# Mutating an antibody Fv against fission yeast eIF3m

The surface this antibody covers is a mostly helical patch, edged by loops, on eukaryotic translation initiation factor 3 subunit M (eIF3m) from Schizosaccharomyces pombe. All structures and outcomes here come from comparing computed models, and none is measured.

Target: DDEQSFAFLLEAVKMDNSTADEAVRELVQRAVNSPKYFFFDDIVTLPPVQQLEQSTLQLLGILSGGMTDDYVSWVAENHAHCQHQKFDEDAIARKMKLLTIASLATQAPNNTLSYGDVAKSLKIDENEVELWIIDVIRAGLVEGRMSQLTKTLSIHRSSY

Starting design: VH: EVTLKESGPALVKPTQTLTLTCTFSGFSLSTRGVGVGWIRQPPGKALEWLANIYWNDDKYYNPSLKNRLTISKDTSKNQVVLTMTNMDPVDTATYYCARIYFGSYFDYWGQGTMVTVSS VL: DIQMTQSPSSLSASVGDRVTITCLASQSISSYLAWYQQKPGKAPKLLIYAASSLQSGVPSRFSGSGSGTDYTLTISSLQPEDFATYYCQQSYSTPRTFGGGTKVEIK

In silico complex, binder last:
Amino acid sequence: DDEQSFAFLLEAVKMDNSTADEAVRELVQRAVNSPKYFFFDDIVTLPPVQQLEQSTLQLLGILSGGMTDDYVSWVAENHAHCQHQKFDEDAIARKMKLLTIASLATQAPNNTLSYGDVAKSLKIDENEVELWIIDVIRAGLVEGRMSQLTKTLSIHRSSY
Amino acid sequence: EVTLKESGPALVKPTQTLTLTCTFSGFSLSTRGVGVGWIRQPPGKALEWLANIYWNDDKYYNPSLKNRLTISKDTSKNQVVLTMTNMDPVDTATYYCARIYFGSYFDYWGQGTMVTVSS
Amino acid sequence: DIQMTQSPSSLSASVGDRVTITCLASQSISSYLAWYQQKPGKAPKLLIYAASSLQSGVPSRFSGSGSGTDYTLTISSLQPEDFATYYCQQSYSTPRTFGGGTKVEIK
Repeated sequence: DDEQSFAFLLEAVKMDNSTADEAVRELVQRAVNSPKYFFFDDIVTLPPVQQLEQSTLQLLGILSGGMTDDYVSWVAENHAHCQHQKFDEDAIARKMKLLTIASLATQAPNNTLSYGDVAKSLKIDENEVELWIIDVIRAGLVEGRMSQLTKTLSIHRSSY
Repeated sequence: EVTLKESGPALVKPTQTLTLTCTFSGFSLSTRGVGVGWIRQPPGKALEWLANIYWNDDKYYNPSLKNRLTISKDTSKNQVVLTMTNMDPVDTATYYCARIYFGSYFDYWGQGTMVTVSS
Repeated sequence: DIQMTQSPSSLSASVGDRVTITCLASQSISSYLAWYQQKPGKAPKLLIYAASSLQSGVPSRFSGSGSGTDYTLTISSLQPEDFATYYCQQSYSTPRTFGGGTKVEIK
């Protein structure tokens, strides 16, 4: 039901550039907080979204093409903005880690992504990496096979 | 070992433009997530935040000093530069640069440089 | 702008005393608060970040607590090297703002 109402709202804003400001803000809030929404190019390019606050536009840009460290720097200056807009800082931080792994996977040479590179990019212990990879696979962003022996992810497909 | 050092003129006349340089070592602004900020302290008074710049060239300014401040960086020289226009005697203060790393807090500070604005 | 009110503005204490400094924000800052120590003629030094997290290399006699609008820095057993002015700073909202400072002197 929530997924269906979000999809309806997204399509309504896509089809009508004069959509009311309140509905546009609701779309953005739900998208950034959602654990299941990852494709922010579709949102950031919408004309009524482009009329929102510069801080919101910066966040959407990070979500569409940035890495975890971009978010860390941005949120350090935008805690009050997140509170006012009801952006869930922790949910977004988690989303950024998944998106970062997906970006690394897309760029990985020989379709092989090392656990070390993931740990470095996410600034986490290497022993946590497999849990994050499982999550990125469950999110549908990456298909691949993990090897604890070689500490790598062999990438079969990356959707991001 | 992280160090920062401010440099610039000790005396500036009213209406002139102040240019301060922060030169640092032990870290680089090519490192993702790192930033450098400027803070001032008038003699005997509280600290006042001025501006921050981050590794990805994102910049943030104190709104009360709008249009007077410009912050920039030269990553290859490990330098951050602050420019403040239209100086006034009330701007007399010690000016500090400081590092930001993972979070919203200044974890290493330079020694500060005293700037006096007097006719 | 979020106003940070520190109290007391100054205090005198003896070595070994427990010292408590408070910082009141004009609105909730959700624990986005740091404490700095500044000795005369020197730059501030970060002691506590995120309201209660101790910065590396800071003695364990320093601790921070609080939430919402009310925050406290505690020095459990004052040492001679702790003579300084202490500042709180919020990083919840732009502009970052500092308290007026608390000067700690030996009696």

Numbering is sequential along each chain. Antibody residues are marked heavy or light, and all others belong to the target.

## Heavy F102Y and light S91Y

The starting design has no reliable placement on the target, so heavy Phe102 (CDR-H3) and light Ser91 (CDR-L3) have no contacts to report. Versus the start, this double tyrosine mutant is probably an equally poor binder. It also fails to settle, and both mutations are dropped.

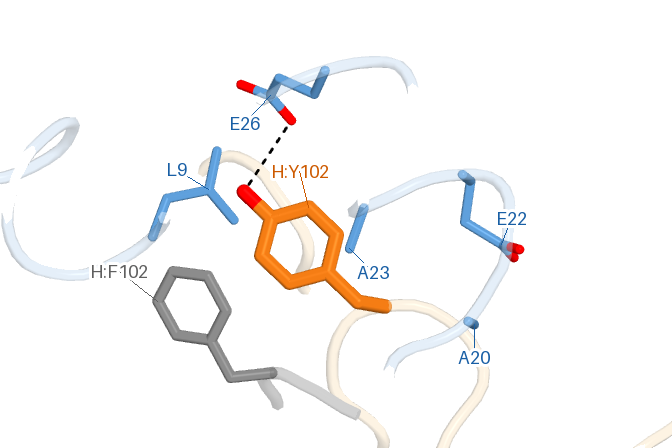
Heavy F102Y, with the old binder laid onto the new pose, the old side chain gray, the new one orange, and target Leu9, Glu22 and Glu26 blue. Throughout, dashed lines are the polar contacts of just the one model drawn; the text follows the consensus of the predictions, so the two can differ.

## Heavy R32S

Heavy Arg32 in CDR-H1, likewise without defined contacts, becomes serine. Applied to the running best, the mutation strongly favors predicted binding and is kept. The antibody now docks, with heavy Ser32 lying against Asp69 and hydrogen bonding to it. A small hydroxyl group may be easier to seat there in this background.

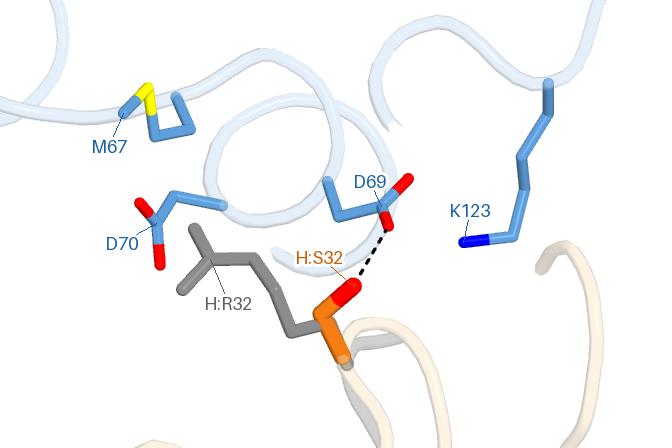
Heavy R32S with target Met67, Asp69, Asp70 and Lys123.

## Heavy S32R/F102Y and light S53R

Heavy Ser32 bonds to Asp69, heavy Phe102 rests on Lys123, and light Ser53 (CDR-L2) has no lasting contact. It seems that these mutations, placed in the running best, are very unfavorable to modelled binding. The docking becomes uncertain, and heavy R32S alone carries on. Undoing that mutation or adding the light-chain arginine could be responsible, but the effects cannot be separated.

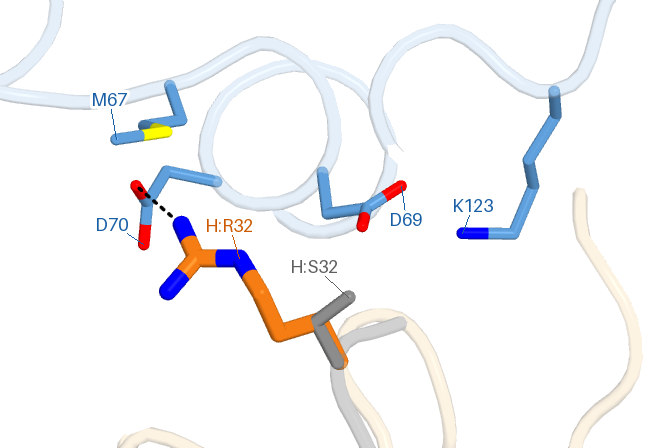
Heavy S32R with target Met67, Asp69, Asp70 and Lys123.

## Heavy S32R/Y101D/F102Y

Heavy Ser32 and Phe102 again start on Asp69 and Lys123, while heavy Tyr101 (CDR-H3) has no regular partner. Versus the running best, this mutant is predicted to be the stronger binder, and all three mutations carry forward.

Heavy Arg32 forms salt bridges with Asp69 and Asp70 and leans on Met67, so arginine can suit this acidic spot. Heavy Tyr102 reaches Val72 as well as Lys123. Heavy Asp101 stays out of contact, and heavy Asn56 loses a hydrogen bond to Asp70. The added packing and charge pairing plausibly cover that loss.

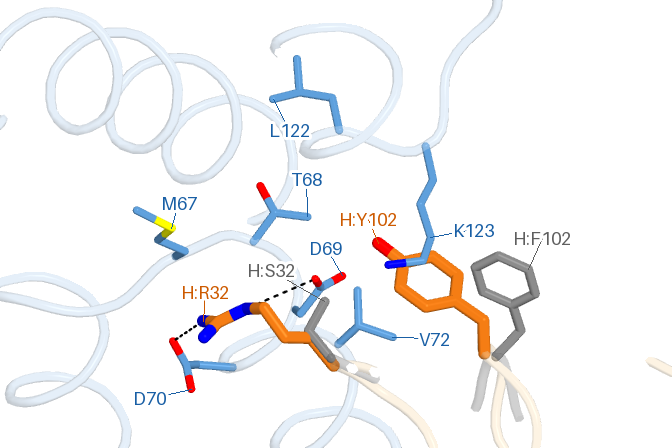
Heavy S32R/F102Y with target Met67, Asp69, Asp70, Val72 and Lys123.

## Heavy D101Y and light A50Y

Neither heavy Asp101 nor light Ala50 (CDR-L2) consistently meets the target. Applied to the running best, the pair is roughly binding-neutral in the model and is not kept. Heavy Tyr101 only grazes Lys123 and light Tyr50 finds no partner, so the new rings apparently add little.

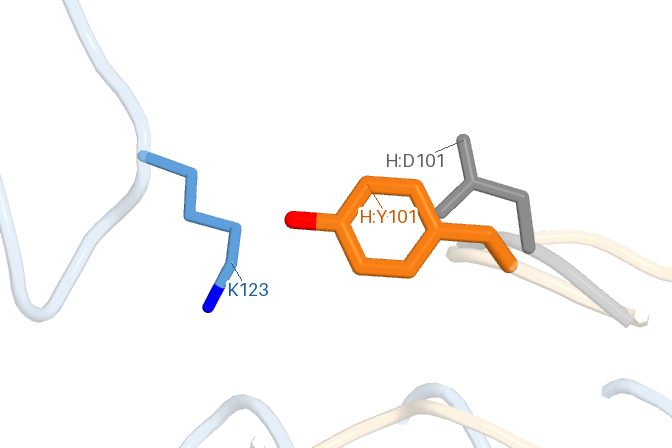
Heavy D101Y with target Lys123.

## Heavy R32S/D101Y

Heavy Arg32 pairs with Asp69 and Asp70, whereas heavy Asp101 is unengaged. These mutations seem about inconsequential for predicted binding, so the running best stands.

Heavy Ser32 bonds to Asp69 and heavy Asn56 regains Asp70, suggesting that hydrogen bonds can stand in for the salt bridges. This mutant also differs from the earlier heavy R32S design only by heavy F102Y, which points to that tyrosine as the source of the gain since then.

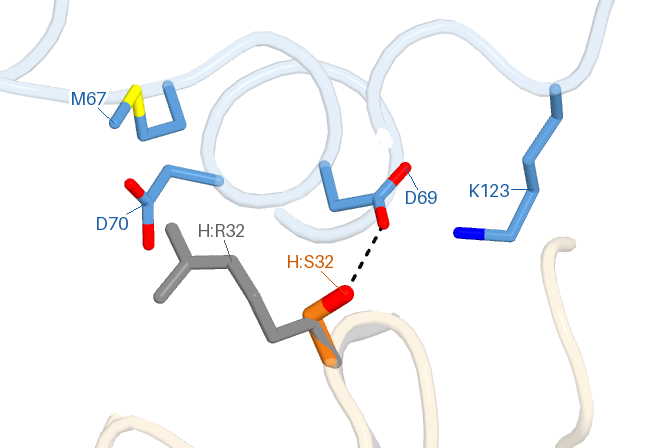
Heavy R32S with target Met67, Asp69, Asp70 and Lys123.

## Heavy D58N/D101Y

Heavy Asp58 (CDR-H2) and heavy Asp101, both without stable contacts, give up their charges. Versus the running best, this mutant is predicted to be a far weaker binder and is discarded. No dependable complex forms, and the contacts do not explain why.

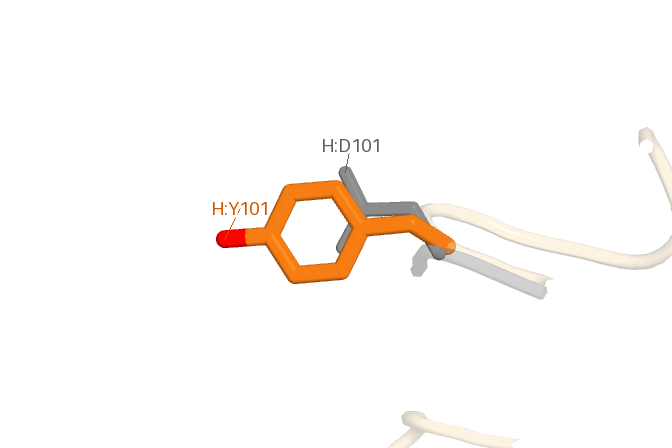
Heavy D101Y, with the old binder laid onto the new pose and no target residue close enough to draw.

## Heavy R99H/D101Y

Heavy Arg99 and heavy Asp101 both sit in CDR-H3 without holding the target. Applied to the running best, the mutations sharply disfavor computed binding and are dropped. The antibody loses its defined position. Heavy Arg99 may support the loop's shape, though it is never changed alone.

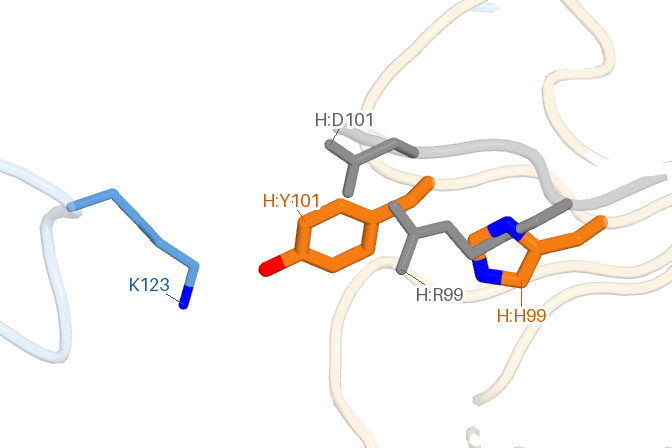
Heavy R99H/D101Y with target Lys123.

## Heavy D101Y and light S91H

Light Ser91 brushes Ala76 and His79, and heavy Asp101 has no partner. It seems that this pair is highly unfavorable to predicted binding, and it is rejected.

The docking is again unreliable. Neither histidine nor tyrosine at light 91 appears in a settled complex, so space may be tight there. Heavy D101Y is tolerated in two other mutants, but could still contribute here.

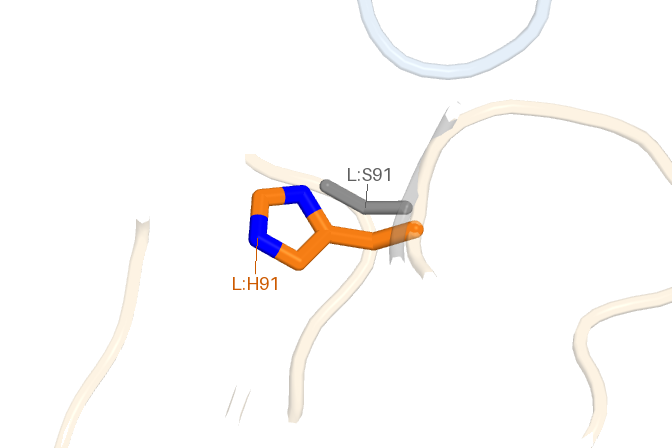
Light S91H, with no target residue close enough to draw.

## Heavy G35A/Y102L and light S30Y

Heavy Tyr102 lies against Val72 and Lys123, while heavy Gly35 (CDR-H1) and light Ser30 (CDR-L1) make no persistent contact. Versus the running best, this mutant is expected to bind more strongly, and it takes over.

Light Tyr30 rests on Gln83, and heavy Ser104 gains a hydrogen bond to His79. Neither heavy Ala35 nor heavy Leu102 engages the target. The new tyrosine probably spans a gap that serine cannot, although the alanine could help indirectly.

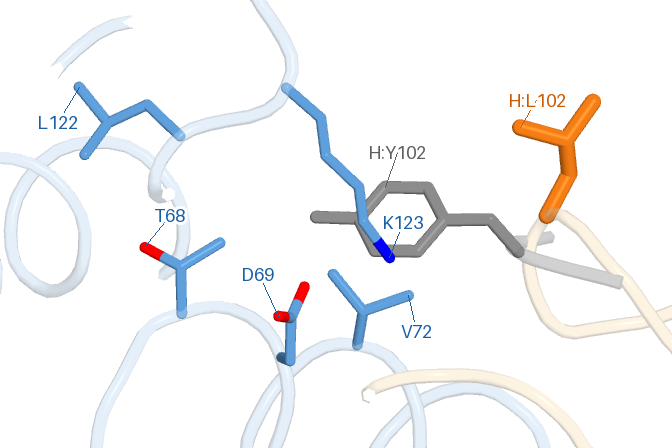
Heavy Y102L with target Asp69, Val72 and Lys123.

## Heavy Y60R and light S93Y

Heavy Tyr60 (CDR-H2) presses against Glu77, and light Ser93 (CDR-L3) skims Ala80. Applied to the running best, the pair heavily disfavors modelled binding and is dropped. No trustworthy arrangement remains. Arginine near a glutamate looks attractive, but losing the ring's packing or crowding Ala80 may cost more.

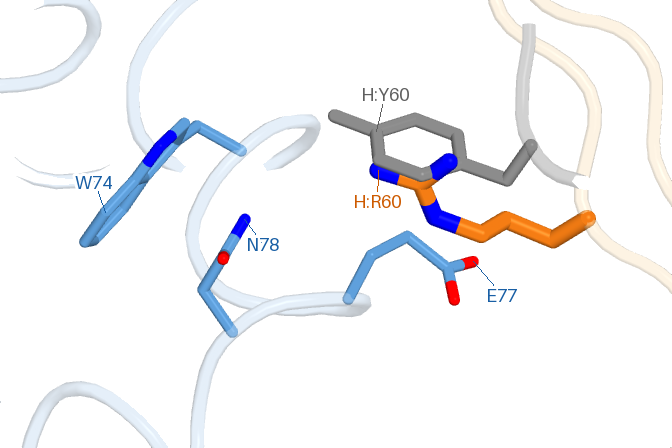
Heavy Y60R with target Trp74, Glu77 and Asn78.

## Heavy L102Y

Heavy Leu102, which has no firm contact, returns to tyrosine. Placed in the running best, this mutation seems favorable to predicted binding and is kept.

Heavy Tyr102 fits against Asp69, Val72 and Lys123 and hydrogen bonds to Asp69, while heavy Ser104 settles onto Ala76. The ring likely supplies reach that leucine lacks, and the hydroxyl a bond that phenylalanine cannot make. The earlier triple mutant apparently gains despite its leucine.

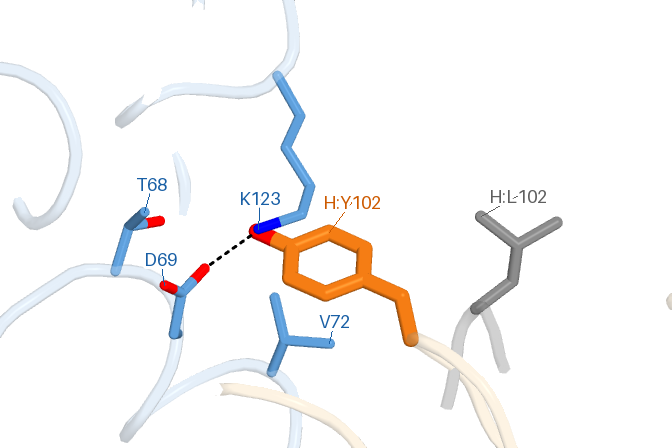
Heavy L102Y with target Thr68, Asp69, Val72 and Lys123.

## Heavy A35G/D101P and light Y30S

Light Tyr30 touches Gln83, while heavy Ala35 and heavy Asp101 lack target partners. Versus the running best, this mutant is predicted to be the weaker binder and is set aside. None of the replacements holds the target. Losing the Gln83 contact is the simplest explanation, but glycine and proline could also alter the loops.

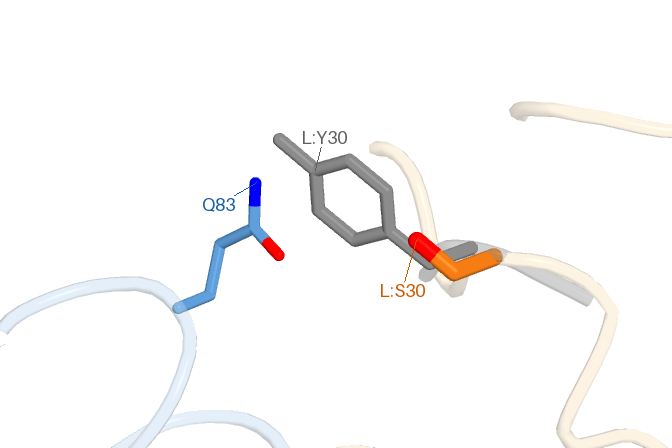
Light Y30S with target Gln83.

## Heavy G103L

Heavy Gly103 in CDR-H3 just reaches Val72 and Ala76. Applied to the running best, leucine here disfavors computed binding, so glycine stays.

The leucine gains no stable contact. Heavy Tyr102 loses its bond to Asp69, and heavy Ser104 loses its packing with Ala76 and its bond to His79. Glycine probably lets the loop lie close enough to the helix for its neighbors to engage.

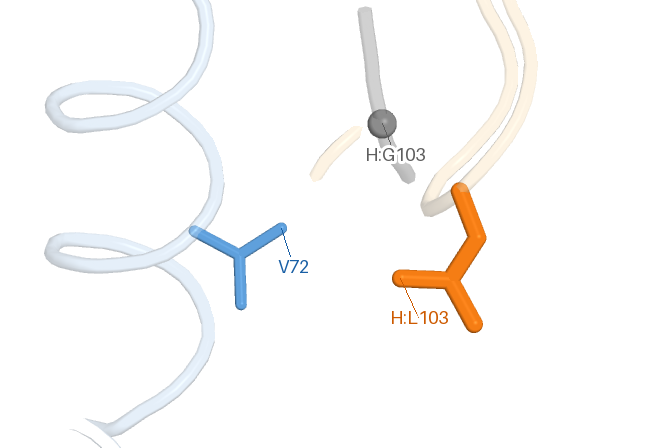
Heavy G103L with target Val72.

## Heavy N52D and light Y92T/R96H

Glu77 takes a hydrogen bond from heavy Asn52 (CDR-H2) and a salt bridge from light Arg96 (CDR-L3). Light Tyr92 covers His79, Ala80 and Gln83, and its backbone bonds to that of Ala80. It seems that these mutations are severely unfavorable to predicted binding, and none is kept.

The complex is no longer well defined. Putting an acid beside Glu77 while removing its positive partner plausibly causes repulsion, and threonine offers less surface than tyrosine. Each mutation's share is unknown.

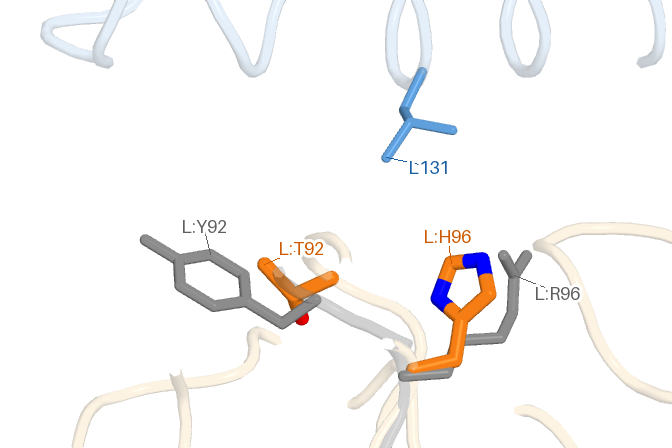
Light Y92T/R96H with target Leu131, the old binder laid onto the new pose.

## What this target wants

The best design carries heavy G35A/Y101D/F102Y and light S30Y. It docks confidently and is predicted to bind far better than the start.

Final design: VH: EVTLKESGPALVKPTQTLTLTCTFSGFSLSTRGVAVGWIRQPPGKALEWLANIYWNDDKYYNPSLKNRLTISKDTSKNQVVLTMTNMDPVDTATYYCARIDYGSYFDYWGQGTMVTVSS VL: DIQMTQSPSSLSASVGDRVTITCLASQSIYSYLAWYQQKPGKAPKLLIYAASSLQSGVPSRFSGSGSGTDYTLTISSLQPEDFATYYCQQSYSTPRTFGGGTKVEIK

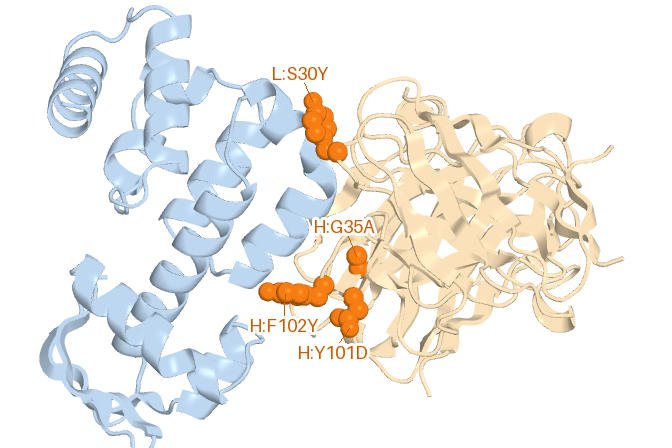
The final complex, with the target pale blue, the binder pale orange and the side chains that differ from the start as orange spheres.

The predictions favor hydrogen bond donors and positive charges facing the target's acids. Glu77 is held by heavy Asn52, heavy Tyr54 and light Arg96, with heavy Tyr60 alongside. Asp69 and Asp70 pair with heavy Arg32, though serine can serve about as well there.

Aromatic side chains supply most of the packing. Tyrosine at heavy 102 is the best supported choice, and heavy Trp55 covers Asp69 and Asp70 while bonding to Ser73. Light Tyr30, light Tyr32 and light Tyr92 cover the region around His79 and Gln83.

The models also favor keeping heavy Gly103 small, with heavy Ser104 bonding to His79. On the less direct evidence of combined mutations, they disfavor bulky residues at light 91 and 93, disturbing the partners of Glu77, and replacing heavy Asp58 or heavy Arg99, even though neither steadily touches the target.